# Editing an antibody Fv against a bacterial response regulator

A surface that mixes nonpolar side chains with charged groups and exposed backbone poses a chemical trade-off. A binder can gain by covering the greasy parts, but every polar group it strips of water needs a new partner. The surface here belongs to a response regulator transcription factor from a Chthoniobacterales bacterium, possibly just one domain of it. All structures and binding effects below are model predictions, not experimental findings.

Target sequence: MRVLIADDERAFATTFADLLRSCGHEVVDVVFSGLDAIRSYHRHRPDVVLMDFNMARLNGLTACRNILSSDPAGRIIFLTGVSNAADLDPLLSGAIASLRKPIKVQELEDVLRNLQGGPAAPAQADGK

Starting Fv: VH: QVQLKESGPGLVAPSQSLSITCTVSGFSLTSFNINWVRQPPEKGLEWLGMITNLGETLYNSALKSRLSITKDNSKSQVFLKMNSLQTDDTARYYCAMTFGNPGFWYWGQGTLVTVSA VL: NIMMTQSPSSLAVSAGEKVTMSCKSSQSLLWEGGTINALAWYQQKPGQSPKLLIYWASTRASGVPDRFTGSGSGTDFTLTINSVQTEDLAVYYCHQALSGITFGGGTKLEIK

Predicted structure:
């Protein structure tokens, strides 16, 4: 998958980008702010965005909503160090998932597999 | 294939506690959120709450004091507990999930819980 | 608390007719600074679980026939069925997903 990483923890973001590349993913950009996430999304049109929830200046929720307002097909996974249901509600944000830092590669790959795998479009999601 | 199935007690006396289990398959509870929704007979849908893939919860504010949602990721099970049941808690209880964004894409068949003396 | 009001509570039409039903919220469902409304529509056929039809007010869920159209913004939303089929007999619910989840009371559609 083509992946955009947006996380203001620079050492983590860079190291995790290298790990993802070693697992066969393309990291199209690594950015350190919500504003740069929005700009990089429009430039690169990644398959998925790994978005830190708590970024300075423009937080991940606001960046997520901005991206989805311009591209409703966008796929965003929140990254969080400390989570709170009220602050981080994937159902309400439009994000497809949230993952707790430090992120295990297997957790991310499970989510990414679900985005690529499974039955054809869920036309019969209710089992019909 | 994504599936959810609710299992509950059927009949419960007033003032007792309700426990319902949602068993999921075809996905990991570490990747996706589970919601609880109930529907009284011949009435509309009421959202009860959710548990995130990270184990955090959000509840319907009107019911928060009586609700507890927990899960066991290794068993692929989500648990709803509701205390102090009354007859107006009689409903079909559903678990439902988002798959990607927004809305409830997958629903269980629901389990009927009747609260009767 | 965001309240959701659906109208009418029920209606009956003949197959092939156009149907509209309303969902109104007590406050705007528009994402701040955006164009997306946090509203979804569901169909519940007799004896079945609900099925997602429309999300973000106007985006059809995968596999939903194109006769189903969602519209509206802010506080006023409409579900339209352009040529009702007999299998469309159901109760239709909206919900908001801006702050928690709140369902409307439903609109029952009957086919004459």
């Amino acid at each position: 998958m083509r992946v955009l990483i947006a996380d203001d923890e620079r050492a983590f973001a860079t190291t995790f980008a290298d790990l993802l590349r070693s697992c066969g993913h393309e990291v199209v950009d690594v950015v350190f702010s919500g504003l740069d996430a929005i700009r990089s999304y429009h430039r690169h049109r990644p398959d998925v965005v790994l978005m830190d929830f708590n970024m300075a200046r423009l937080n991940g929720l606001t960046a997520c909503r901005n991206i989805l307002s311009s591209d409703p097909a966008g796929r965003i996974i929140f990254l969080t160090g400390v989570s709170n249901a009220a602050d981080l509600d994937p159902l309400l944000s439009g994000a497809i998932a949230s993952l707790r830092k430090p992120i295990k590669v297997q957790e991310l790959e499970d989510v990414l597999r679900n985005l690529q795998g499974g039955p054809a479009a869920p036309a019969q999601a209710d089992g019909k | 294939q994504v599936q959810l199935k609710e299992s509950g007690p059927g009949l419960v006396a007033p003032s007792q506690s309700l426990s319902i289990t949602c068993t999921v398959s075809g996905f990991s509870l570490t990747s996706f959120n589970i919601n609880w929704v109930r529907q009284p007979p011949e009435k509309g849908l009421e959202w009860l709450g959710m548990i995130t893939n990270l184990g955090e919860t959000l509840y319907n504010s009107a019911l928060k004091s009586r609700l507890s949602i927990t899960k066991d990721n290794s068993k692929s099970q989500v648990f709803l507990k509701m205390n102090s049941l009354q007859t107006d808690d009689t409903a079909r209880y559903y678990c439902a999930m988002t798959f990607g964004n927004p809305g409830f894409w997958y629903w269980g068949q629901g389990t009927l819980v009747t609260v009767s003396a | 608390n965001i309240m959701m009001t659906q109208s009418p509570s029920s209606l009956a039409v003949s197959a092939g007719e156009k149907v509209t039903m309303s969902c109104k919220s007590s406050q705007s469902l528009l994402w701040e600074g955006g164009t997306i409304n946090a509203l979804a529509w569901y169909q519940q056929k007799p004896g079945q679980s609900p099925k997602l039809l429309i999300y973000w007010a106007s985006t059809r869920a995968s596999g939903v026939p194109d006769r189903f159209t969602g519209s509206g913004s802010g506080t006023d939303f409409t579900l339209t069925i352009n040529s009702v089929q007999t299998e469309d007999l159901a109760v239709y619910y909206c919900h908001q997903a801006l702050s928690g989840i709140t369902f409307g009371g439903g609109t029952k559609l009957e086919i004459k």

Heavy- and light-chain residues carry the prefixes H: and L:, while target residues have none, and numbering is sequential along each chain. Each step edits the best design so far, called the reference, and is compared with it. The first reference is the starting Fv, which cannot be placed on the target reliably.

## Step 1: H:S31W

H:S31 is a small polar residue in CDR-H1, with no contacts assignable in the starting model. With tryptophan here, the design ranks higher and becomes the reference. The indole lies against L99 on a strand and E107, D110 and V111 on a helix. It probably provides an anchor by covering the leucine, the valine and the aliphatic stems of the acids.

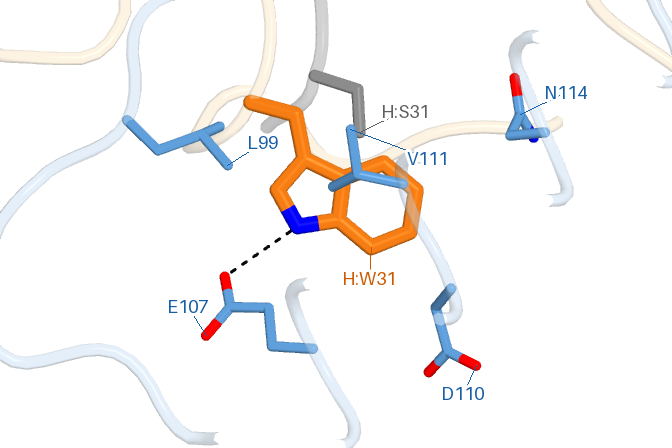
H:S31W beside L99, E107, D110, V111 and N114, with the old side chain gray, the new one orange and target residues blue. Throughout, dashed lines are the polar contacts of just the one model drawn; the text follows the consensus of the predictions, so the two can differ.

## Step 2: L:W31Y

In CDR-L1, L:W31 rests against R65, L68, S93 and G94. The tyrosine variant scores far below the reference, and its position on the target becomes uncertain. A single ring plausibly covers too little of a patch that the indole spans from arginine to glycine.

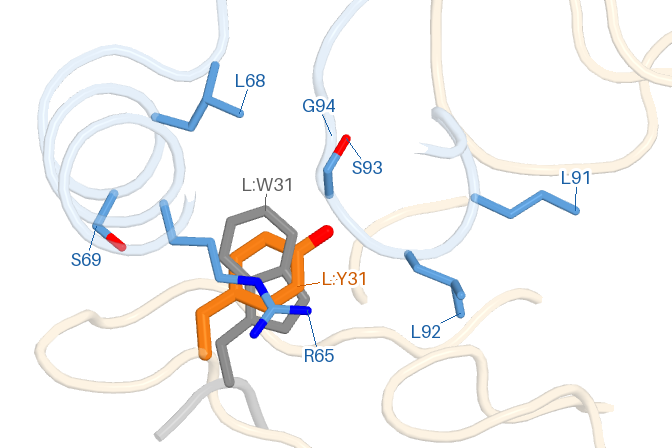
L:W31Y with R65, L68, S93 and G94 among the surrounding target residues.

## Step 3: H:N35G

H:N35, at the end of CDR-H1, only grazes L91. Removing its side chain is predicted to destabilize the complex severely, and no dependable binding mode remains. So slight a contact does not explain the loss; the asparagine may instead support the neighbouring loops.

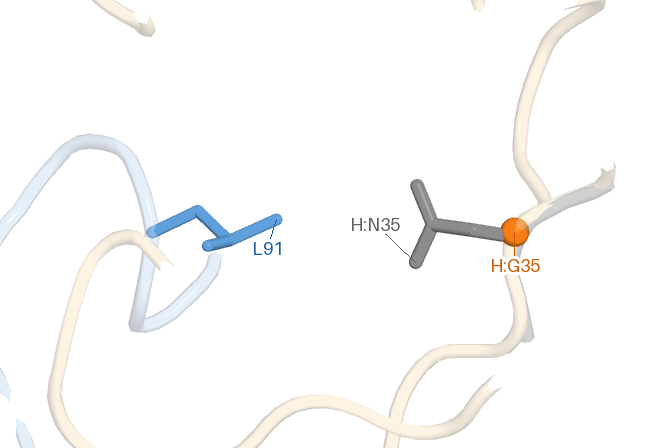
H:N35G near L91, with the variant laid onto the earlier design's pose.

## Step 4: H:F27H/H:N53F/H:Y106N

H:F27 in CDR-H1 brushes N114, H:N53 in CDR-H2 hydrogen-bonds to the backbone of S98, and H:Y106 in CDR-H3 leans on P119. The triple variant ranks far lower and cannot be placed with confidence. Phenylalanine cannot make the asparagine's bond, and the other edits shrink aromatic side chains, but the blame cannot be apportioned.

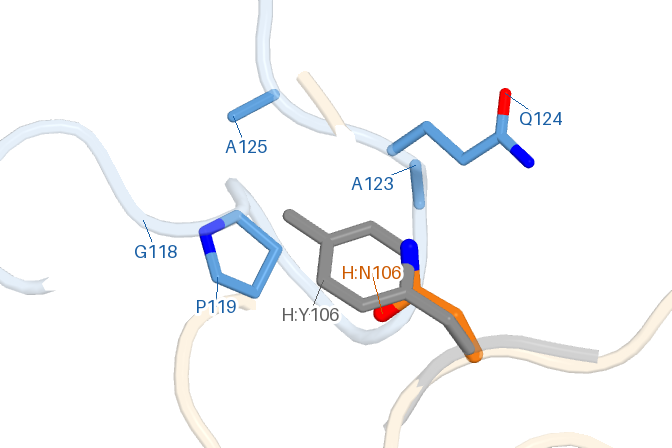
H:Y106N near G118, P119 and A123 to A125, with the variant laid onto the earlier design's pose.

## Step 5: L:W31Q

Glutamine, flexible and polar, now replaces the indole that covers R65, L68, S93 and G94. The design is predicted to bind much more weakly, with no settled orientation. Together with the tyrosine result, this suggests that hydrogen-bonding ability cannot substitute for a broad ring face here.

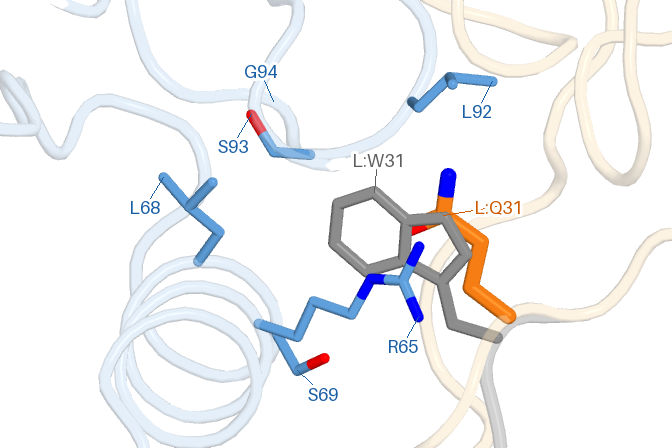
L:W31Q near R65, L68, S93 and G94, with the variant laid onto the earlier design's pose.

## Step 6: H:F104M

H:F104 in CDR-H3 sits against L91. Methionine scores far below it, and the model no longer settles on an arrangement. Both residues are hydrophobic, so shape is the likely issue: a rigid ring can both meet the leucine and brace the loop.

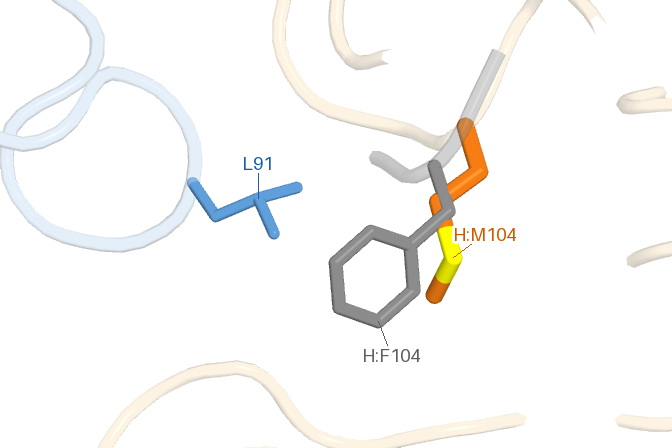
H:F104M beside L91.

## Step 7: H:E56T

H:E56 in CDR-H2 contacts S83 and A85 and hydrogen-bonds to the backbone of A85 and A86. Threonine is predicted to stabilize the complex, and this design becomes the reference.

The new residue only skims S83 and N84, but the interface shifts elsewhere. The H:L54 backbone bonds to R100, H:W105 bonds to the A120 backbone, H:Y106 trades P119 for P122, and H:W31 loses its packing against E107. Perhaps the glutamate's bonds do not repay the cost of partly burying a charge, or the shorter residue lets the Fv seat better.

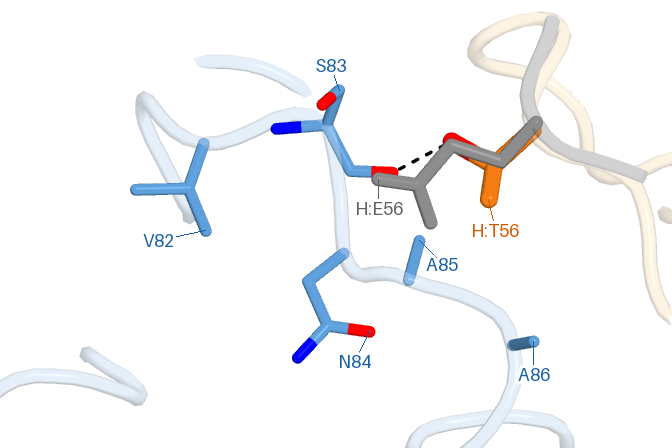
H:E56T beside the target stretch from V82 to A86.

## Step 8: H:W31S

H:W31 now hydrogen-bonds to E107 and covers D110, V111 and N114. Returning it to serine ranks far lower. Serine reaches only N114, and the loss spreads: H:F32 leaves V111, and the backbone bonds from H:G26 to N114 and from H:L54 to R100 disappear. The indole seems to hold this whole side of the interface in register.

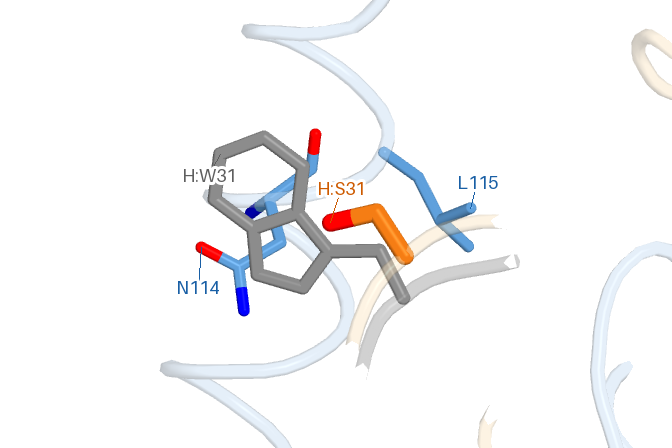
H:W31S near N114 and L115, with the old binder laid onto the new pose.

## Step 9: H:T52Y/H:F104W/L:W31H

H:T52 in CDR-H2 contacts A86, H:F104 contacts L91, and L:W31 lies over R65, L68 and S93. Together these edits are predicted to destabilize the complex greatly, leaving its geometry undefined. Histidine fits the pattern of smaller residues failing at L:31, though crowding by either enlarged heavy-chain residue could also be responsible.

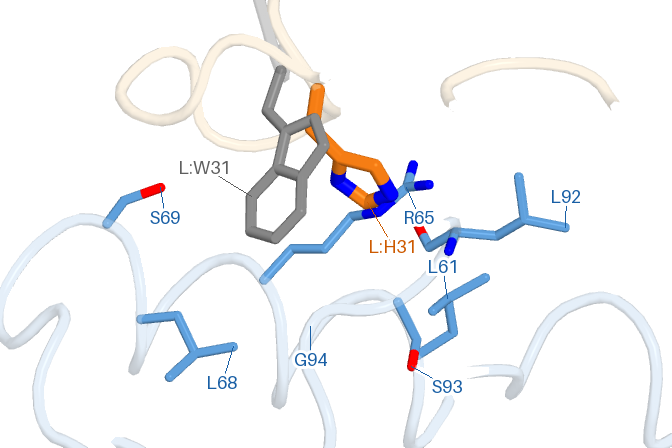
L:W31H near R65, L68, S93 and G94, with the variant laid onto the earlier design's pose.

## Step 10: H:P102A

H:P102 in CDR-H3 makes only glancing contact with P90 and L91. The alanine variant is predicted to bind far more weakly and has no reliable placement. The contacts offer little explanation, but proline restricts the backbone and may hold the loop in shape.

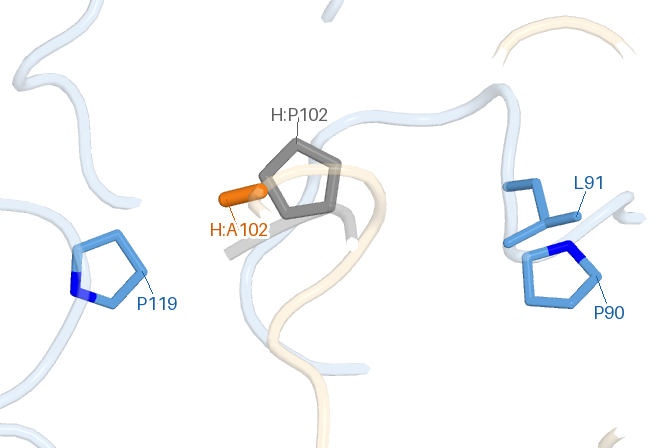
H:P102A with P90, L91 and P119.

## Step 11: H:F99W

H:F99 in CDR-H3 lies against N114, L115, G118 and P119, where a target helix gives way to a loop. Tryptophan scores above the reference and is carried forward. It keeps N114, L115 and P119 but not G118. H:W31 packs against E107 again, while the backbone bonds of H:G26 and H:L54 are lost. The site evidently has room for a larger ring, although these mixed changes do not explain the gain.

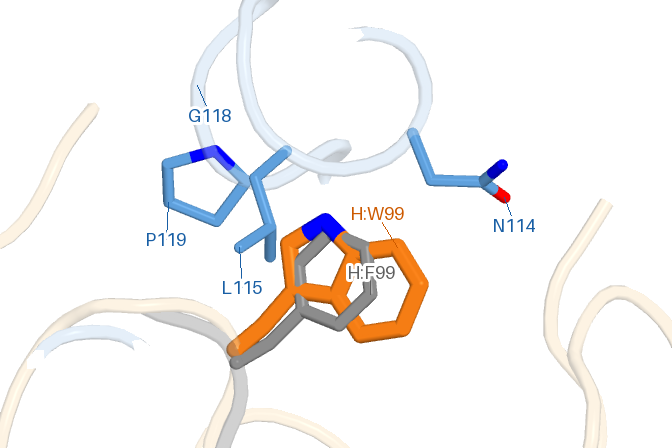
H:F99W against N114, L115, G118 and P119.

## Step 12: H:L54Y/H:W99F/H:W105Y

H:L54 in CDR-H2 contacts A85 and R100. H:W99 covers N114, L115 and P119, and H:W105 lies along P119, A120 and P122, bonding to the A120 backbone. The combination is predicted to bind more tightly and becomes the reference.

H:Y54 spreads across T80, V82, A85, S98, L99 and R100. It hydrogen-bonds to S98 and the L99 backbone, and its own backbone bonds to R100. H:F99 meets N114, L115 and G118, while H:Y105 retains only P119. The H:G26 bond to N114 returns, and H:W31 again loses its packing against E107. A hydroxyl-tipped ring suits a strand that offers both nonpolar surface and polar partners, so H:Y54 is a plausible contributor, but no variant isolates it.

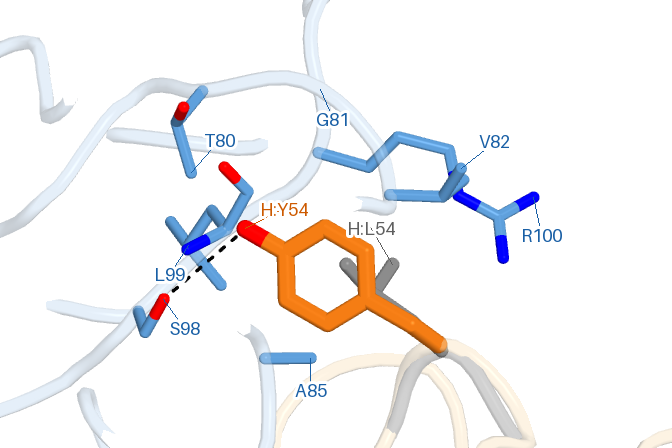
H:L54Y among T80, V82, A85, S98, L99 and R100.

## Step 13: H:F32Y

H:F32 in CDR-H1 nestles against V111 and L115. With an added hydroxyl, the design ranks far lower. Tyrosine makes only faint contact with V111, N114 and L115. H:W31 shifts toward L99, losing its E107 bond and its contact with N114, and the H:G26 bond also goes. In this setting, the hydroxyl appears to displace the loop from a nonpolar patch.

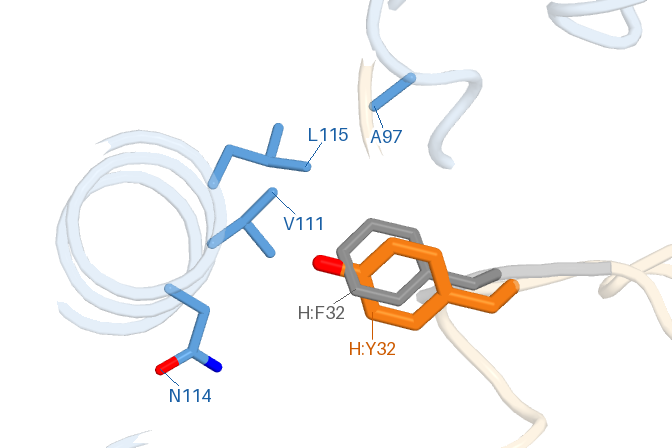
H:F32Y with A97, V111, N114 and L115.

## Step 14: H:G100I

H:G100 in CDR-H3 passes lightly by A95, I96 and L115. Isoleucine is predicted to destabilize the complex sharply, and the docking becomes unreliable. Although the neighbours are hydrophobic, there may be no room for a branched side chain, or the loop may need backbone angles that favor glycine.

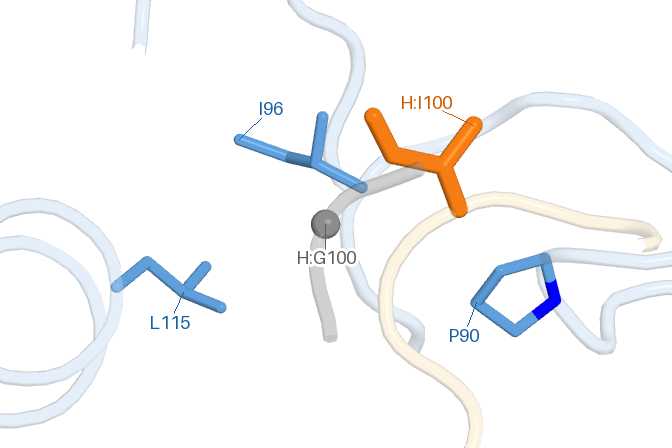
H:G100I near P90, I96 and L115, with the variant laid onto the earlier design's pose.

## Step 15: H:Y106R

H:Y106 now has just marginal contact with G118 and P119. Arginine scores below the reference, a plain but not drastic loss. It skims G117 and G118 and forms no salt bridge, so the edit probably gives up a useful ring for an unpartnered charge.

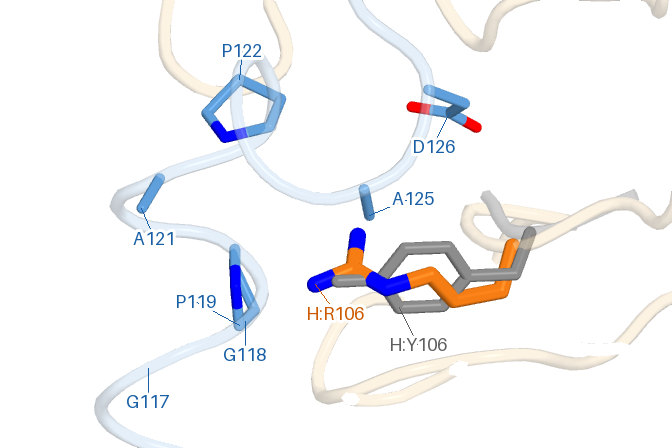
H:Y106R beside G117, G118, P119 and P122.

## Step 16: H:F32Y/H:T98P/L:A38S

H:F32 contacts V111 and L115, H:T98 at the base of CDR-H3 contacts L91, and L:A38 in CDR-L1 has no consistent target partner. This variant ranks about level with the reference, which stays in place.

H:Y32 now hydrogen-bonds to N114 and rests against N114 and L115. H:P98 meets P90 and L91, and L:S38 brushes L91. H:Y54 gains S83, while L:I101 loses L91. The companion edits apparently offset the cost of tyrosine, perhaps by letting it find a polar partner, but their roles cannot be separated.

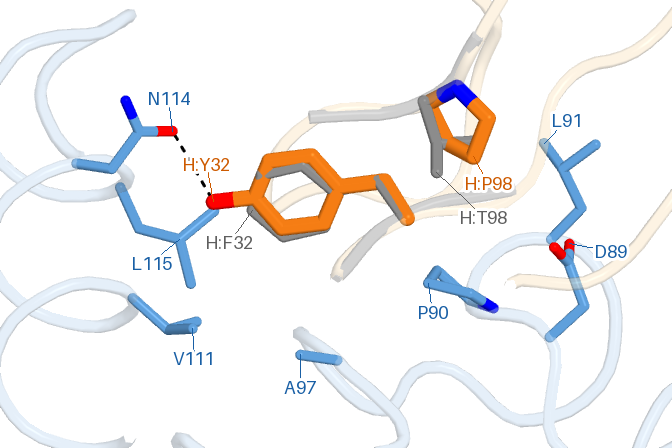
H:F32Y and H:T98P with P90, L91, V111, N114 and L115.

## Step 17: H:N53Y

H:N53 hydrogen-bonds to the S98 backbone. The tyrosine variant is predicted to bind much more weakly, and its placement is uncertain. This agrees with the earlier variant containing H:N53F and suggests that a bulky ring cannot replace a short amide so close to the strand.

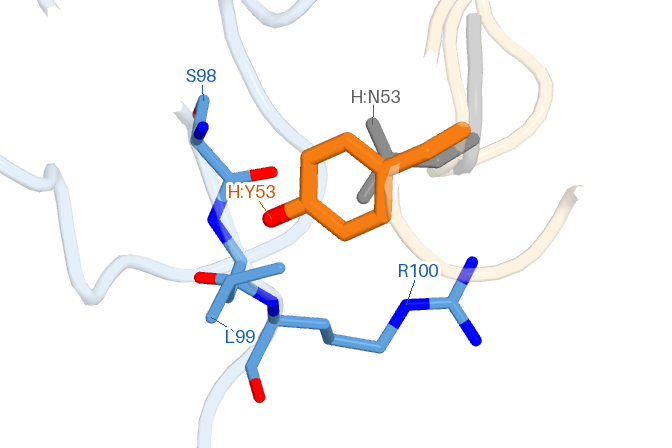
H:N53Y near S98, L99 and R100, with the variant laid onto the earlier design's pose.

## The resulting design

The best design is the one from step 12, which ranks far higher than the start and has a confidently predicted interface. It carries H:S31W/H:L54Y/H:E56T/H:W105Y, with H:99 back to phenylalanine and the light chain unchanged.

Final Fv: VH: QVQLKESGPGLVAPSQSLSITCTVSGFSLTWFNINWVRQPPEKGLEWLGMITNYGTTLYNSALKSRLSITKDNSKSQVFLKMNSLQTDDTARYYCAMTFGNPGFYYWGQGTLVTVSA VL: NIMMTQSPSSLAVSAGEKVTMSCKSSQSLLWEGGTINALAWYQQKPGQSPKLLIYWASTRASGVPDRFTGSGSGTDFTLTINSVQTEDLAVYYCHQALSGITFGGGTKLEIK

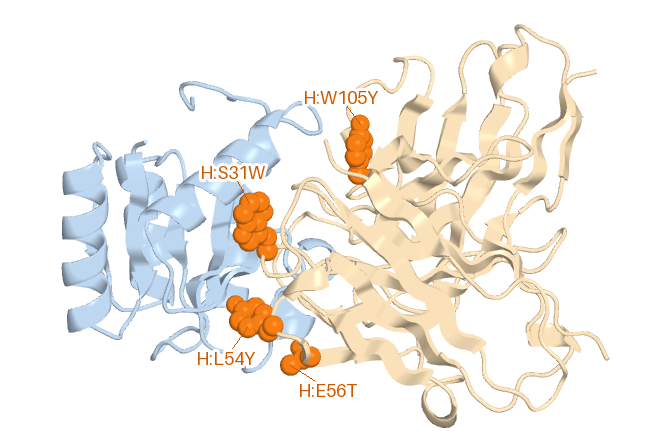
The whole final complex, with the target pale blue, the binder pale orange and side chains that differ from the start as orange spheres.

## What this target wants from a binder

The predictions favor tryptophan at two separate patches: H:W31 over the E107 to N114 helix, and L:W31 over R65, L68, S93 and G94. Next to the first, H:F32 covers V111 and L115, and either phenylalanine or tryptophan at H:99 meets N114 and L115. L91 is surrounded by H:T98, H:F104, L:A97 and L:I101, with phenylalanine preferred over methionine at H:104.

Along the S98 to R100 strand, the favored design supplies hydrogen bonds through a compact H:N53 and a far-reaching H:Y54. Nearby, H:N33 bonds to D89, and neutral threonine is preferred to glutamate at H:56.

The predictions disfavor shrinking either W31, placing a ring at H:53, adding a hydroxyl at H:32 on its own, or putting arginine at H:106. They also favor keeping H:N35, H:G100 and H:P102, which make little contact but probably shape the loops that do.